# Side-chain substitutions in a minibinder against NADH dehydrogenase

The target was NADH dehydrogenase from *Thermus thermophilus*.

Target sequence: MEATLPVLDAKTAALKRRSIRRYRKDPVPEGLLREILEAALRAPSAWNLQPWRIVVVRDPATKRALREAAFGQAHVEEAPVVLVLYADLEDALAHLDEVIHPGVQGERREAQKQAIQRAFAAMGQEARKAWASGQSYILLGYLLLLLEAYGLGSVPMLGFDPERVRAILGLPSHAAIPALVALGYPAEEGYPSHRLPLERVVLWR

Starting minibinder, 65 residues: LTKEESKELLRQLGAQFKTAALDGNEKEQSKIFKQMKALLKEMRENFGEEVMKDVMAIVEYYLWL

The two are predicted to dock like this:
């Protein structure tokens, strides 16, 4: 059913990856997607807050609604899977016991919780959304690389109405929605990459 | 607006849309989404379906990360 390909190493996946907007009809197995997501969730975040959340959308009617919220872009409906990446800093801050390492105990643990709470105390909702979106792009980088490593094509997208996406999926008003990711087995090679040379973006000291 | 004036407005809105999305400014992103949708509808009505392939190529430039 699905192709059995070796998992690419990180360098090979990074060099090979292109945005893919046409996909085979073959379903993406849930077990495969679970394995990819588990690995991607190893992404780092400030204070280990992990404010990112993922809605996995396979349902055709939901994908059709998301397509309408995304300027009618066909690949949103045609992809076997669409991921909605959202970020909920409020939920993360309400459950700090889930993210603080269990080896941190007693007064140190309470001091860390309070330090984290103080860091965000002066931030309004818009600043919190922007911060949580920044963290979620770290996860997105992991996710895109891992999808490629496991032989899936994908495209990350900004082109949607976040209020419509929120309404379709019942997401909280305080949560940010930084990206959608359409994914499936590739049915195209993708547009060739063009990148700045190393010397333009790397300074040696 | 002429066809070319509408395309230029669409490019300006697309750039503003992408900036709002990257800034996490969801209110502005949603506002511009509605403006772009309205302009696309108007362009389809005024200039016909044949022009919409080129028009959608302009839009798509601003929709992907």
């Amino acid at each position: 059913m699905e192709a059995t390909l070796p998992v690419l190493d990180a360098k090979t996946a990074a060099l090979k990856r292109r945005s893919i907007r046409r996909y085979r009809k073959d379903p993406v197995p849930e077990g495969l997607l679970r394995e990819i997501l588990e690995a991607a969730l190893r992404a780092p975040s400030a204070w280990n807050l992990q404010p990112w959340r993922i809605v996995v959308v396979r349902d055709p009617a939901t994908k059709r609604a998301l397509r309408e919220a995304a300027f009618g872009q066909a690949h949103v409906e045609e992809a076997p899977v669409v991921l909605v990446l959202y970020a909920d800093l409020e939920d993360a801050l309400a459950h700090l016991d889930e993210v603080i390492h269990p080896g941190v105990q007693g007064e140190r643990r309470e001091a860390q919780k309070q330090a984290i709470q103080r860091a965000f105390a002066a931030m309004g909702q818009e600043a919190r959304k922007a911060w949580a979106s920044g963290q979620s792009y770290i996860l997105l980088g992991y996710l895109l690389l891992l999808l490629e490593a496991y032989g899936l094509g994908s495209v990350p997208m900004l082109g949607f109405d976040p209020e419509r996406v929120r309404a379709i999926l019942g997401l909280p008003s305080h949560a940010a929605i930084p990206a959608l990711v359409a994914l499936g087995y590739p049915a195209e090679e993708g547009y060739p990459s063009h990148r700045l040379p190393l010397e333009r973006v790397v300074l040696w000291r | 607006l002429t066809k070319e004036e509408s395309k230029e407005l669409l490019r300006q809105l697309g750039a503003q849309f992408k900036t709002a999305a990257l800034d996490g400014n969801e209110k502005e992103q949603s506002k511009i989404f509605k403006q772009m949708k309205a302009l696309l509808k108007e362009m389809r009505e005024n200039f016909g379906e044949e022009v919409m392939k080129d028009v959608m190529a302009i839009v798509e430039y601003y929709l992907w990360l």

Every structure and binding outcome here came from computation, and none from measurement.

## Phe17→Gln

We begin in the binder's first helix, where Phe17→Gln was predicted to be damaging. The phenylalanine ring had rested against the target's Phe71, Leu158 and Gly159. Glutamine gave up those contacts in exchange for a hydrogen bond to the backbone of target Phe160. That bond apparently could not pay for uncovering a nonpolar patch, so the starting design remained the current lead.

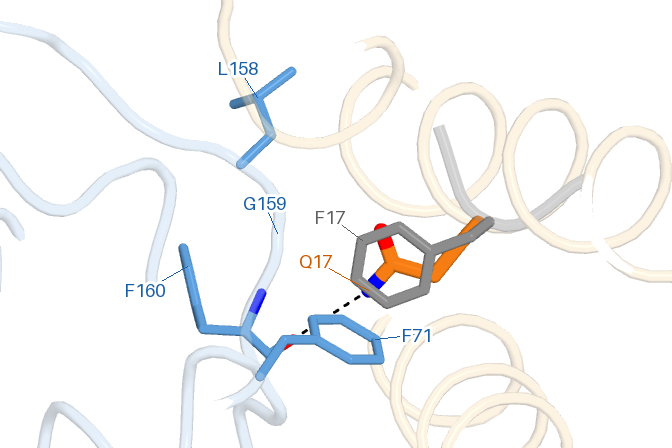
Phe17→Gln, with the old side chain in gray, the new one in orange, and target Phe71, Leu158, Gly159 and Phe160 in blue. Only one of the repeated predictions is pictured each time, with dashes for its possible hydrogen bonds; a bond that most other predictions lack is treated as absent in the text.

## Phe17→His

At the same position, Phe17→His was predicted to be tolerated, with little change either way. Like glutamine, histidine hydrogen-bonded to the backbone of target Phe160, but it also stayed against Phe71 and Gly159. The comparison suggests that this site accepted a polar group provided a flat ring came with it. The current lead was unchanged.

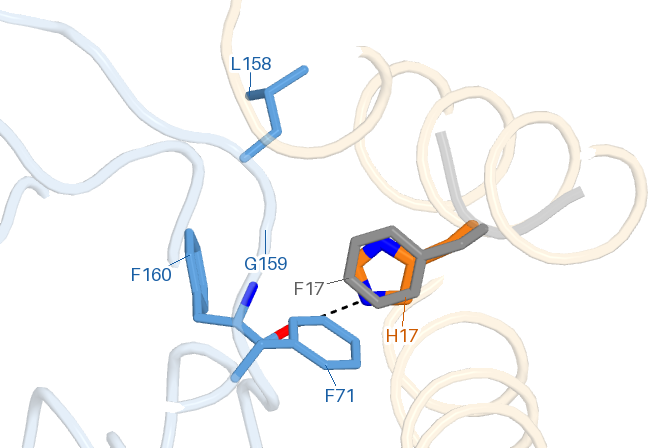
Phe17→His beside target Phe71, Leu158, Gly159 and Phe160.

## Leu40→Met + Trp64→Glu

The design carrying Leu40→Met + Trp64→Glu ran about level with the current lead in silico. Binder position 40, in the second helix, only grazed target Phe71 with either side chain. In the binder's tail, Trp64 had lain against target Arg21 and His75 and hydrogen-bonded to Gln73. Glutamate instead formed a salt bridge with Arg21 and touched target Val155. Charge pairing may have made up for the lost ring, though the two substitutions could also have offset each other. Neither was kept from this design.

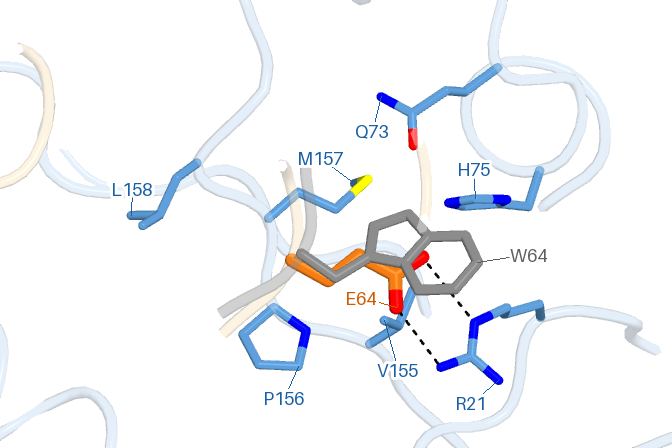
Trp64→Glu among target residues including Arg21, Gln73, His75 and Val155.

## Leu63→Gly + Trp64→Glu

A different pairing, Leu63→Gly + Trp64→Glu, outperformed the current lead in silico. At the end of the binder's third helix, glycine surrendered leucine's packing against target Phe71, Gln73 and Gly159, yet preserved the main-chain hydrogen bonds to Leu158 and Gly159. Binder Met56 and Val59 now reached target Gln73, and Glu64 again paired with target Arg21.

Removing the leucine may have let the helix settle more closely, but neither substitution was tested alone, so the credit belongs to the pair. Both were carried forward.

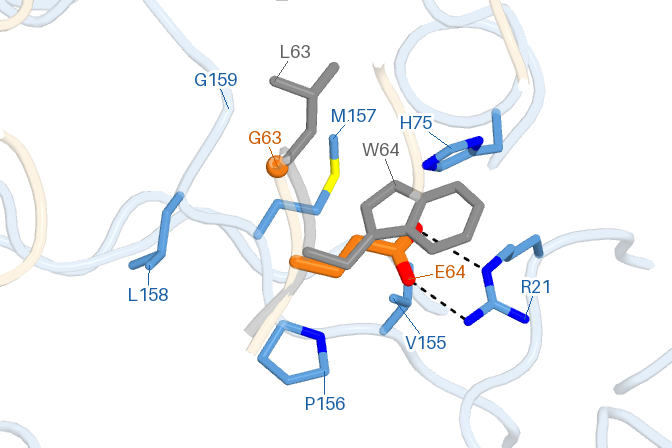
Leu63→Gly + Trp64→Glu with target Arg21, His75 and the stretch from Val155 to Gly159.

## Phe17→His + Asp23→Leu

Back in the first helix, Phe17→His + Asp23→Leu was predicted to be advantageous. Histidine once more combined ring contacts at target Phe71 and Gly159 with a hydrogen bond to the Phe160 backbone. Binder Asp23 had lacked a stable partner, and leucine only brushed target Ala130. Since histidine alone had made little difference earlier, the gain could have reflected Leu23, the altered background or their combination. This design became the current lead.

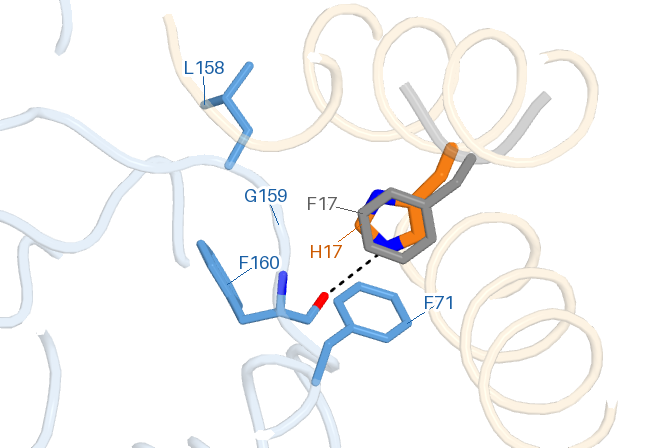
Phe17→His facing target Phe71 and the loop from Leu158 to Phe160.

## Leu40→Met

Made on its own, Leu40→Met outperformed the current lead in silico and was retained. Both side chains leaned on target Phe71, so the contacts offer little explanation. Flexible, unbranched methionine may have fitted the ring better in this background. Binder Lys37 also no longer sat close to target Arg164, which may have eased repulsion between their positive charges.

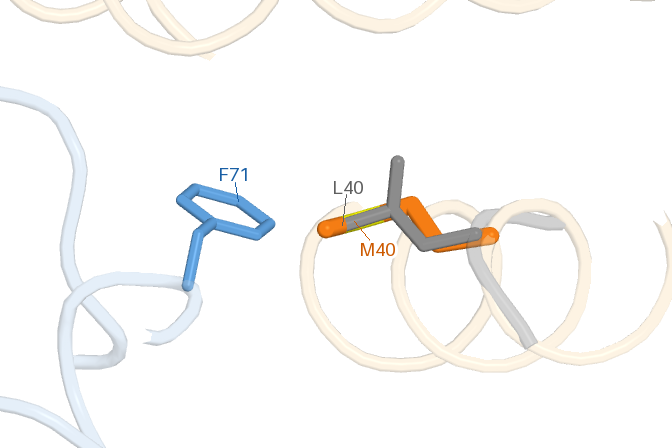
Leu40→Met next to target Phe71.

## Met56→Thr + Gly63→Trp

In the third helix, Met56→Thr + Gly63→Trp was predicted to be severely damaging. Threonine lost methionine's contact with target Gln73. Tryptophan kept the main-chain hydrogen bonds and pressed against target Phe71, Gln73 and Gly159, but notice its neighbours: binder Met40 left Phe71, and binder Val59 left both Phe71 and Gln73. The bulky ring plausibly made its own contacts at their expense, although this design alone could not divide the blame. The pair was dropped.

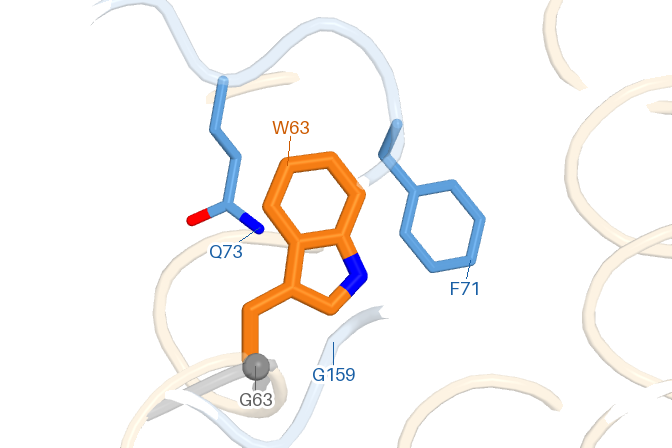
Gly63→Trp with target Phe71, Gln73 and Gly159.

## Glu60→Val

Glu60→Val, in the same helix, made no appreciable difference in silico. The binder lost a salt bridge to target Arg21, while valine found target Gln73 and binder Leu65 picked up target Leu140. The new packing may have compensated, particularly with binder Glu64 still available to pair with the arginine. The current lead kept Glu60.

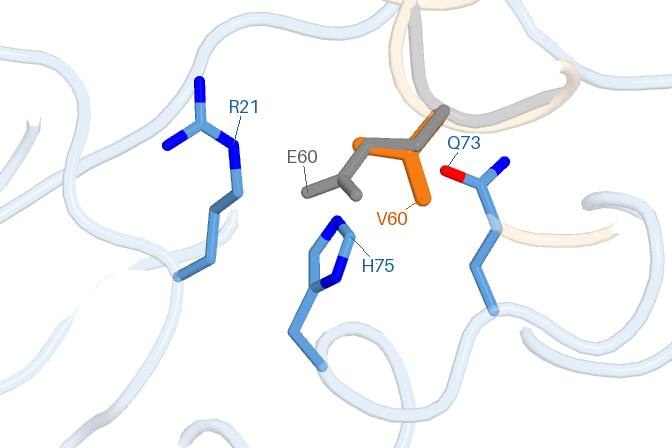
Glu60→Val near target Arg21, Gln73 and His75.

## Ile32→Lys + Glu64→Asp

With Ile32→Lys + Glu64→Asp, the design probably underperformed in silico, and it was set aside. Binder position 32, in the second helix, had no lasting contact with the target before or after. Aspartate at 64 preserved the salt bridge to target Arg21 but, being a carbon shorter, lost the packing against Arg21 and Val155. Any cost could have come from that shorter reach or from lysine disturbing the binder's own fold.

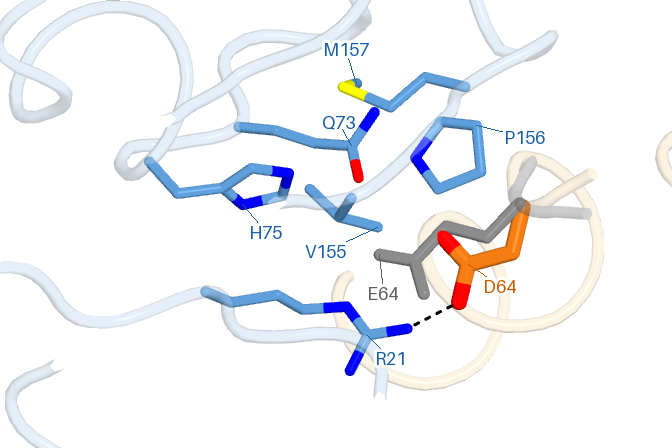
Glu64→Asp amid target residues including Arg21, Gln73, His75 and Val155.

## Met56→Thr

By itself, Met56→Thr underperformed the current lead in silico and was discarded. The contact with target Gln73 vanished again, and binder Leu65 came away from target Leu158. Threonine is short, branched near the backbone and less suited to helices, so it was presumably a poor stand-in for methionine. The loss was smaller than with Met56→Thr + Gly63→Trp on the same lead, implying that tryptophan had added damage there.

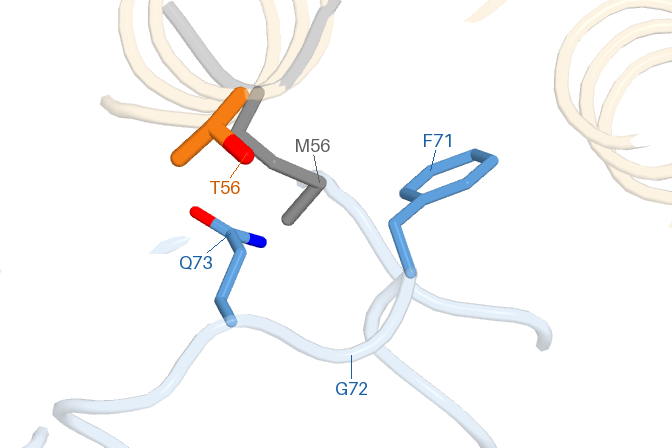
Met56→Thr opposite target Phe71, Gly72 and Gln73.

## Gly24→Phe

Now to the loop between the binder's first two helices, where Gly24→Phe was predicted to be tolerated, without a gain. Glycine had only skimmed the target, whereas phenylalanine spread across its Ala130, Ser133, Gly134 and Tyr137. Why didn't the extra surface help? The contacts do not tell us, though losing glycine's backbone freedom may have carried a cost. Gly24 stayed.

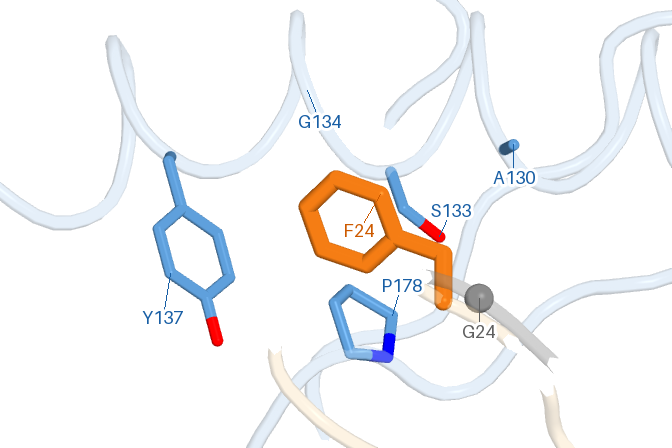
Gly24→Phe alongside target Ala130, Ser133, Gly134, Tyr137 and Pro178.

## Ser30→Glu

In the second helix, Ser30→Glu underperformed by a wide margin in silico. Serine had hydrogen-bonded to target Asp161 and nestled against Glu163. Glutamate lost both interactions and put a negative charge beside Asp161. Nearby, binder Glu26 and Gln29 lost hydrogen bonds to the target backbone at Ile177 and Leu158, respectively. Repulsion and added bulk at this acidic patch likely unsettled the neighbouring contacts too, and the current lead kept its serine.

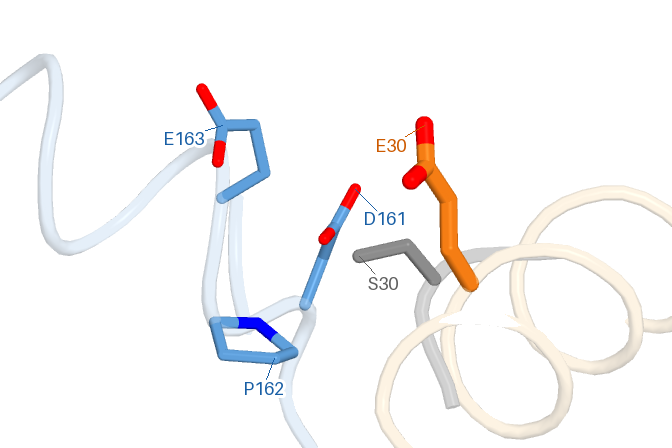
Ser30→Glu with target Asp161, Pro162 and Glu163.

## Lys18→Ala

Lys18→Ala was predicted to be slightly advantageous and joined the current lead. Both residues made only glancing contact with target Leu158. Elsewhere, binder Glu26 gained packing against target Lys129, as did binder Leu65 against target Tyr137. The small benefit may therefore have been indirect, perhaps helped by alanine's strong preference for helices.

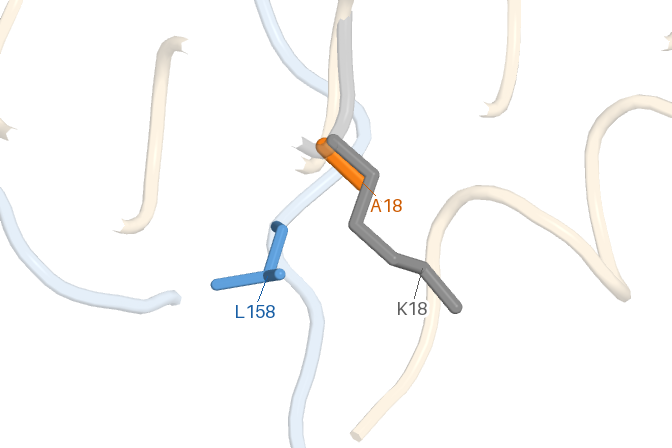
Lys18→Ala beside target Leu158.

## Glu26→Asp + Lys37→Thr

Two substitutions in the second helix, Glu26→Asp + Lys37→Thr, together roughly matched the current lead in silico. Aspartate held the salt bridges to target Lys129 and Arg166 but lost the hydrogen bond to the Ile177 backbone. Threonine drew back to the fringe of target Phe71. The preserved charge pairs may have been enough, or small opposing effects may have cancelled. Neither substitution was adopted.

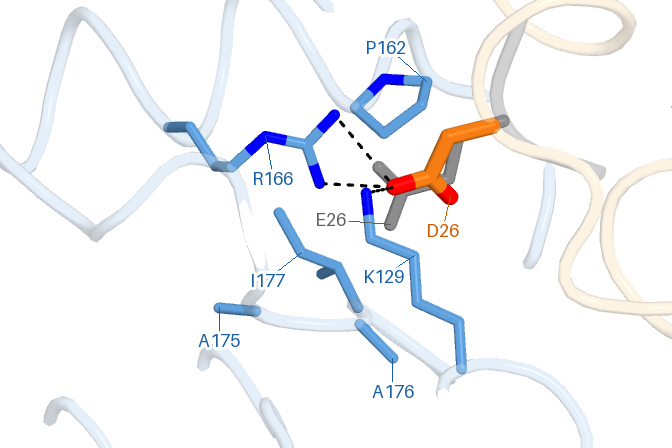
Glu26→Asp among target residues including Lys129, Pro162, Arg166 and Ile177.

## Gly24→Ala

Returning to the loop, Gly24→Ala was predicted to be neutral. The added methyl group met target Lys129 and Ala130, while binder Glu64 lost its packing against target Arg21. Small and large nonpolar side chains had now both added contact here without benefit, suggesting a permissive edge of the interface. Glycine again remained.

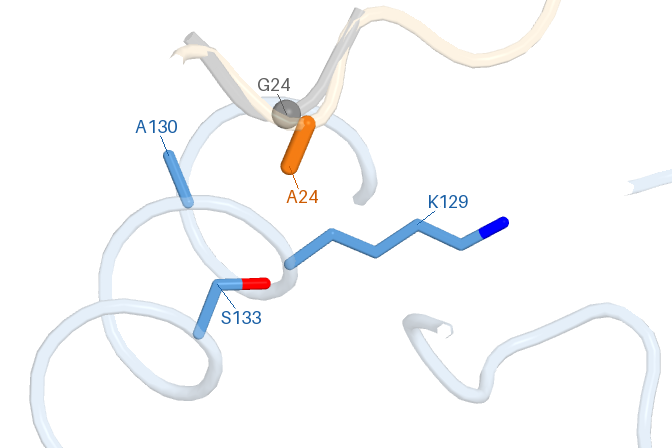
Gly24→Ala near target Lys129, Ala130 and Ser133.

## Glu64→Val

In the tail, Glu64→Val was predicted to be damaging and was not kept. Valine still touched target Val155 but could not pair with Arg21, and binder Glu60 lost its own salt bridge to that arginine as well. Recall that Glu60→Val had been tolerated. Here Arg21 lost both acidic partners, which may explain why the same chemical swap cost more.

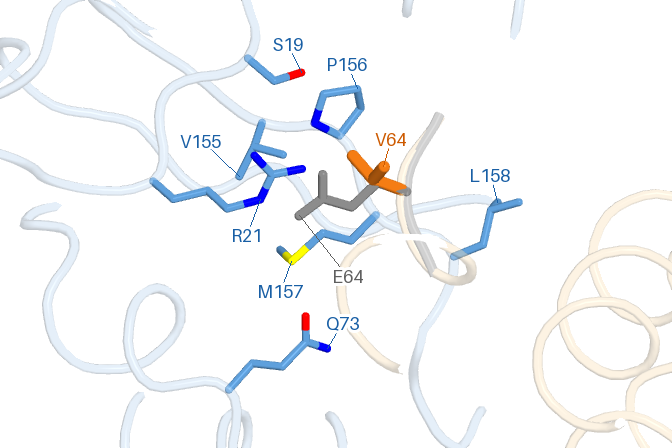
Glu64→Val with target Ser19, Arg21, Gln73 and the stretch from Val155 to Leu158.

## Glu26→Gln

The design with Glu26→Gln performed on a par with the current lead in silico. Both salt bridges disappeared, but the neutral amide hydrogen-bonded to target Arg166 and the Ile177 backbone while fitting against Pro162, Ala176 and Ile177. Hydrogen bonding and shape seemed able to replace charge at this site. With no gain, Glu26 stayed.

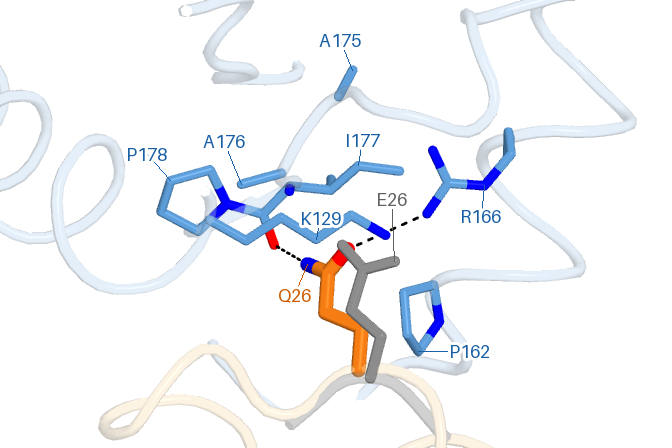
Glu26→Gln surrounded by target residues including Lys129, Pro162, Arg166, Ala176 and Ile177.

## Lys37→Ser

Lys37→Ser slightly outperformed the current lead in silico and was carried forward. Lysine had lain against target Phe71, which serine scarcely reached, but binder Phe33 gained contact with target Ala70. The smaller residue may have let that ring, one helical turn away, settle in. This is tentative, since threonine had brought no such gain when paired with Glu26→Asp.

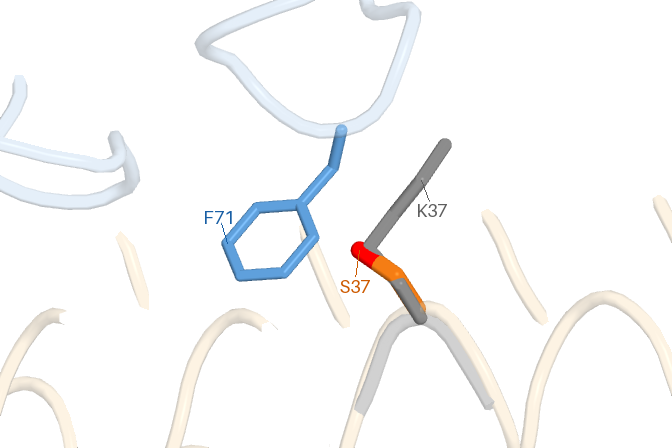
Lys37→Ser next to target Phe71.

## The resulting design and what the predictions favor

The best design overall combined Phe17→His + Lys18→Ala + Asp23→Leu + Lys37→Ser + Leu40→Met + Leu63→Gly + Trp64→Glu. It far outperformed the starting design in silico, and its interface was predicted with confidence.

Final sequence: LTKEESKELLRQLGAQHATAALLGNEKEQSKIFKQMSALMKEMRENFGEEVMKDVMAIVEYYGEL

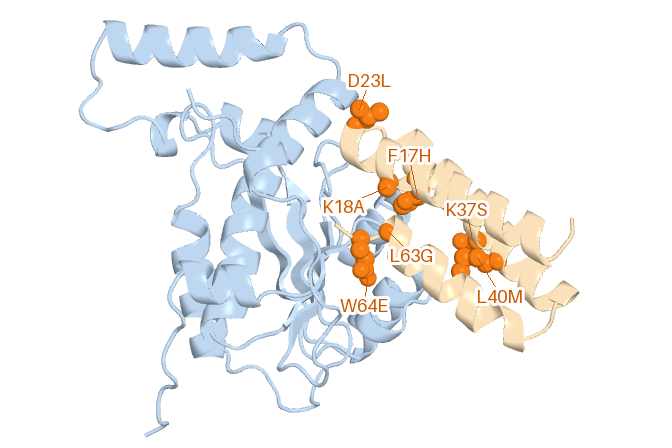
The whole final complex, with the target in pale blue, the binder in pale orange and the side chains that differ from the start as orange spheres.

So what does this target want? First, the predictions favor close, largely nonpolar packing around target Phe71, supplied here by binder His17, Phe33, Met36, Met40 and Val59. They prefer a ring to glutamine at binder position 17, and a long side chain such as methionine at 56 to reach target Gln73.

Second, they favor hydrogen bonds to the target's backbone between Pro156 and Phe160, made by the side chains of binder His17 and Gln29 and the main chain of Gly63 and Leu65. Glycine sufficed at 63, and small residues were slightly preferred at 18 and 37.

Third, they favor matching the local charge: a small hydrogen-bond donor at binder position 30 beside target Asp161, glutamate at 64 for target Arg21, and either an acid or an amide at 26 for target Arg166.

The predictions argue against glutamate at binder position 30, threonine at 56, tryptophan at 63 and valine at 64. They also show no reward for extra surface at 24, so each added contact is best judged alongside what happens to the rest of the interface.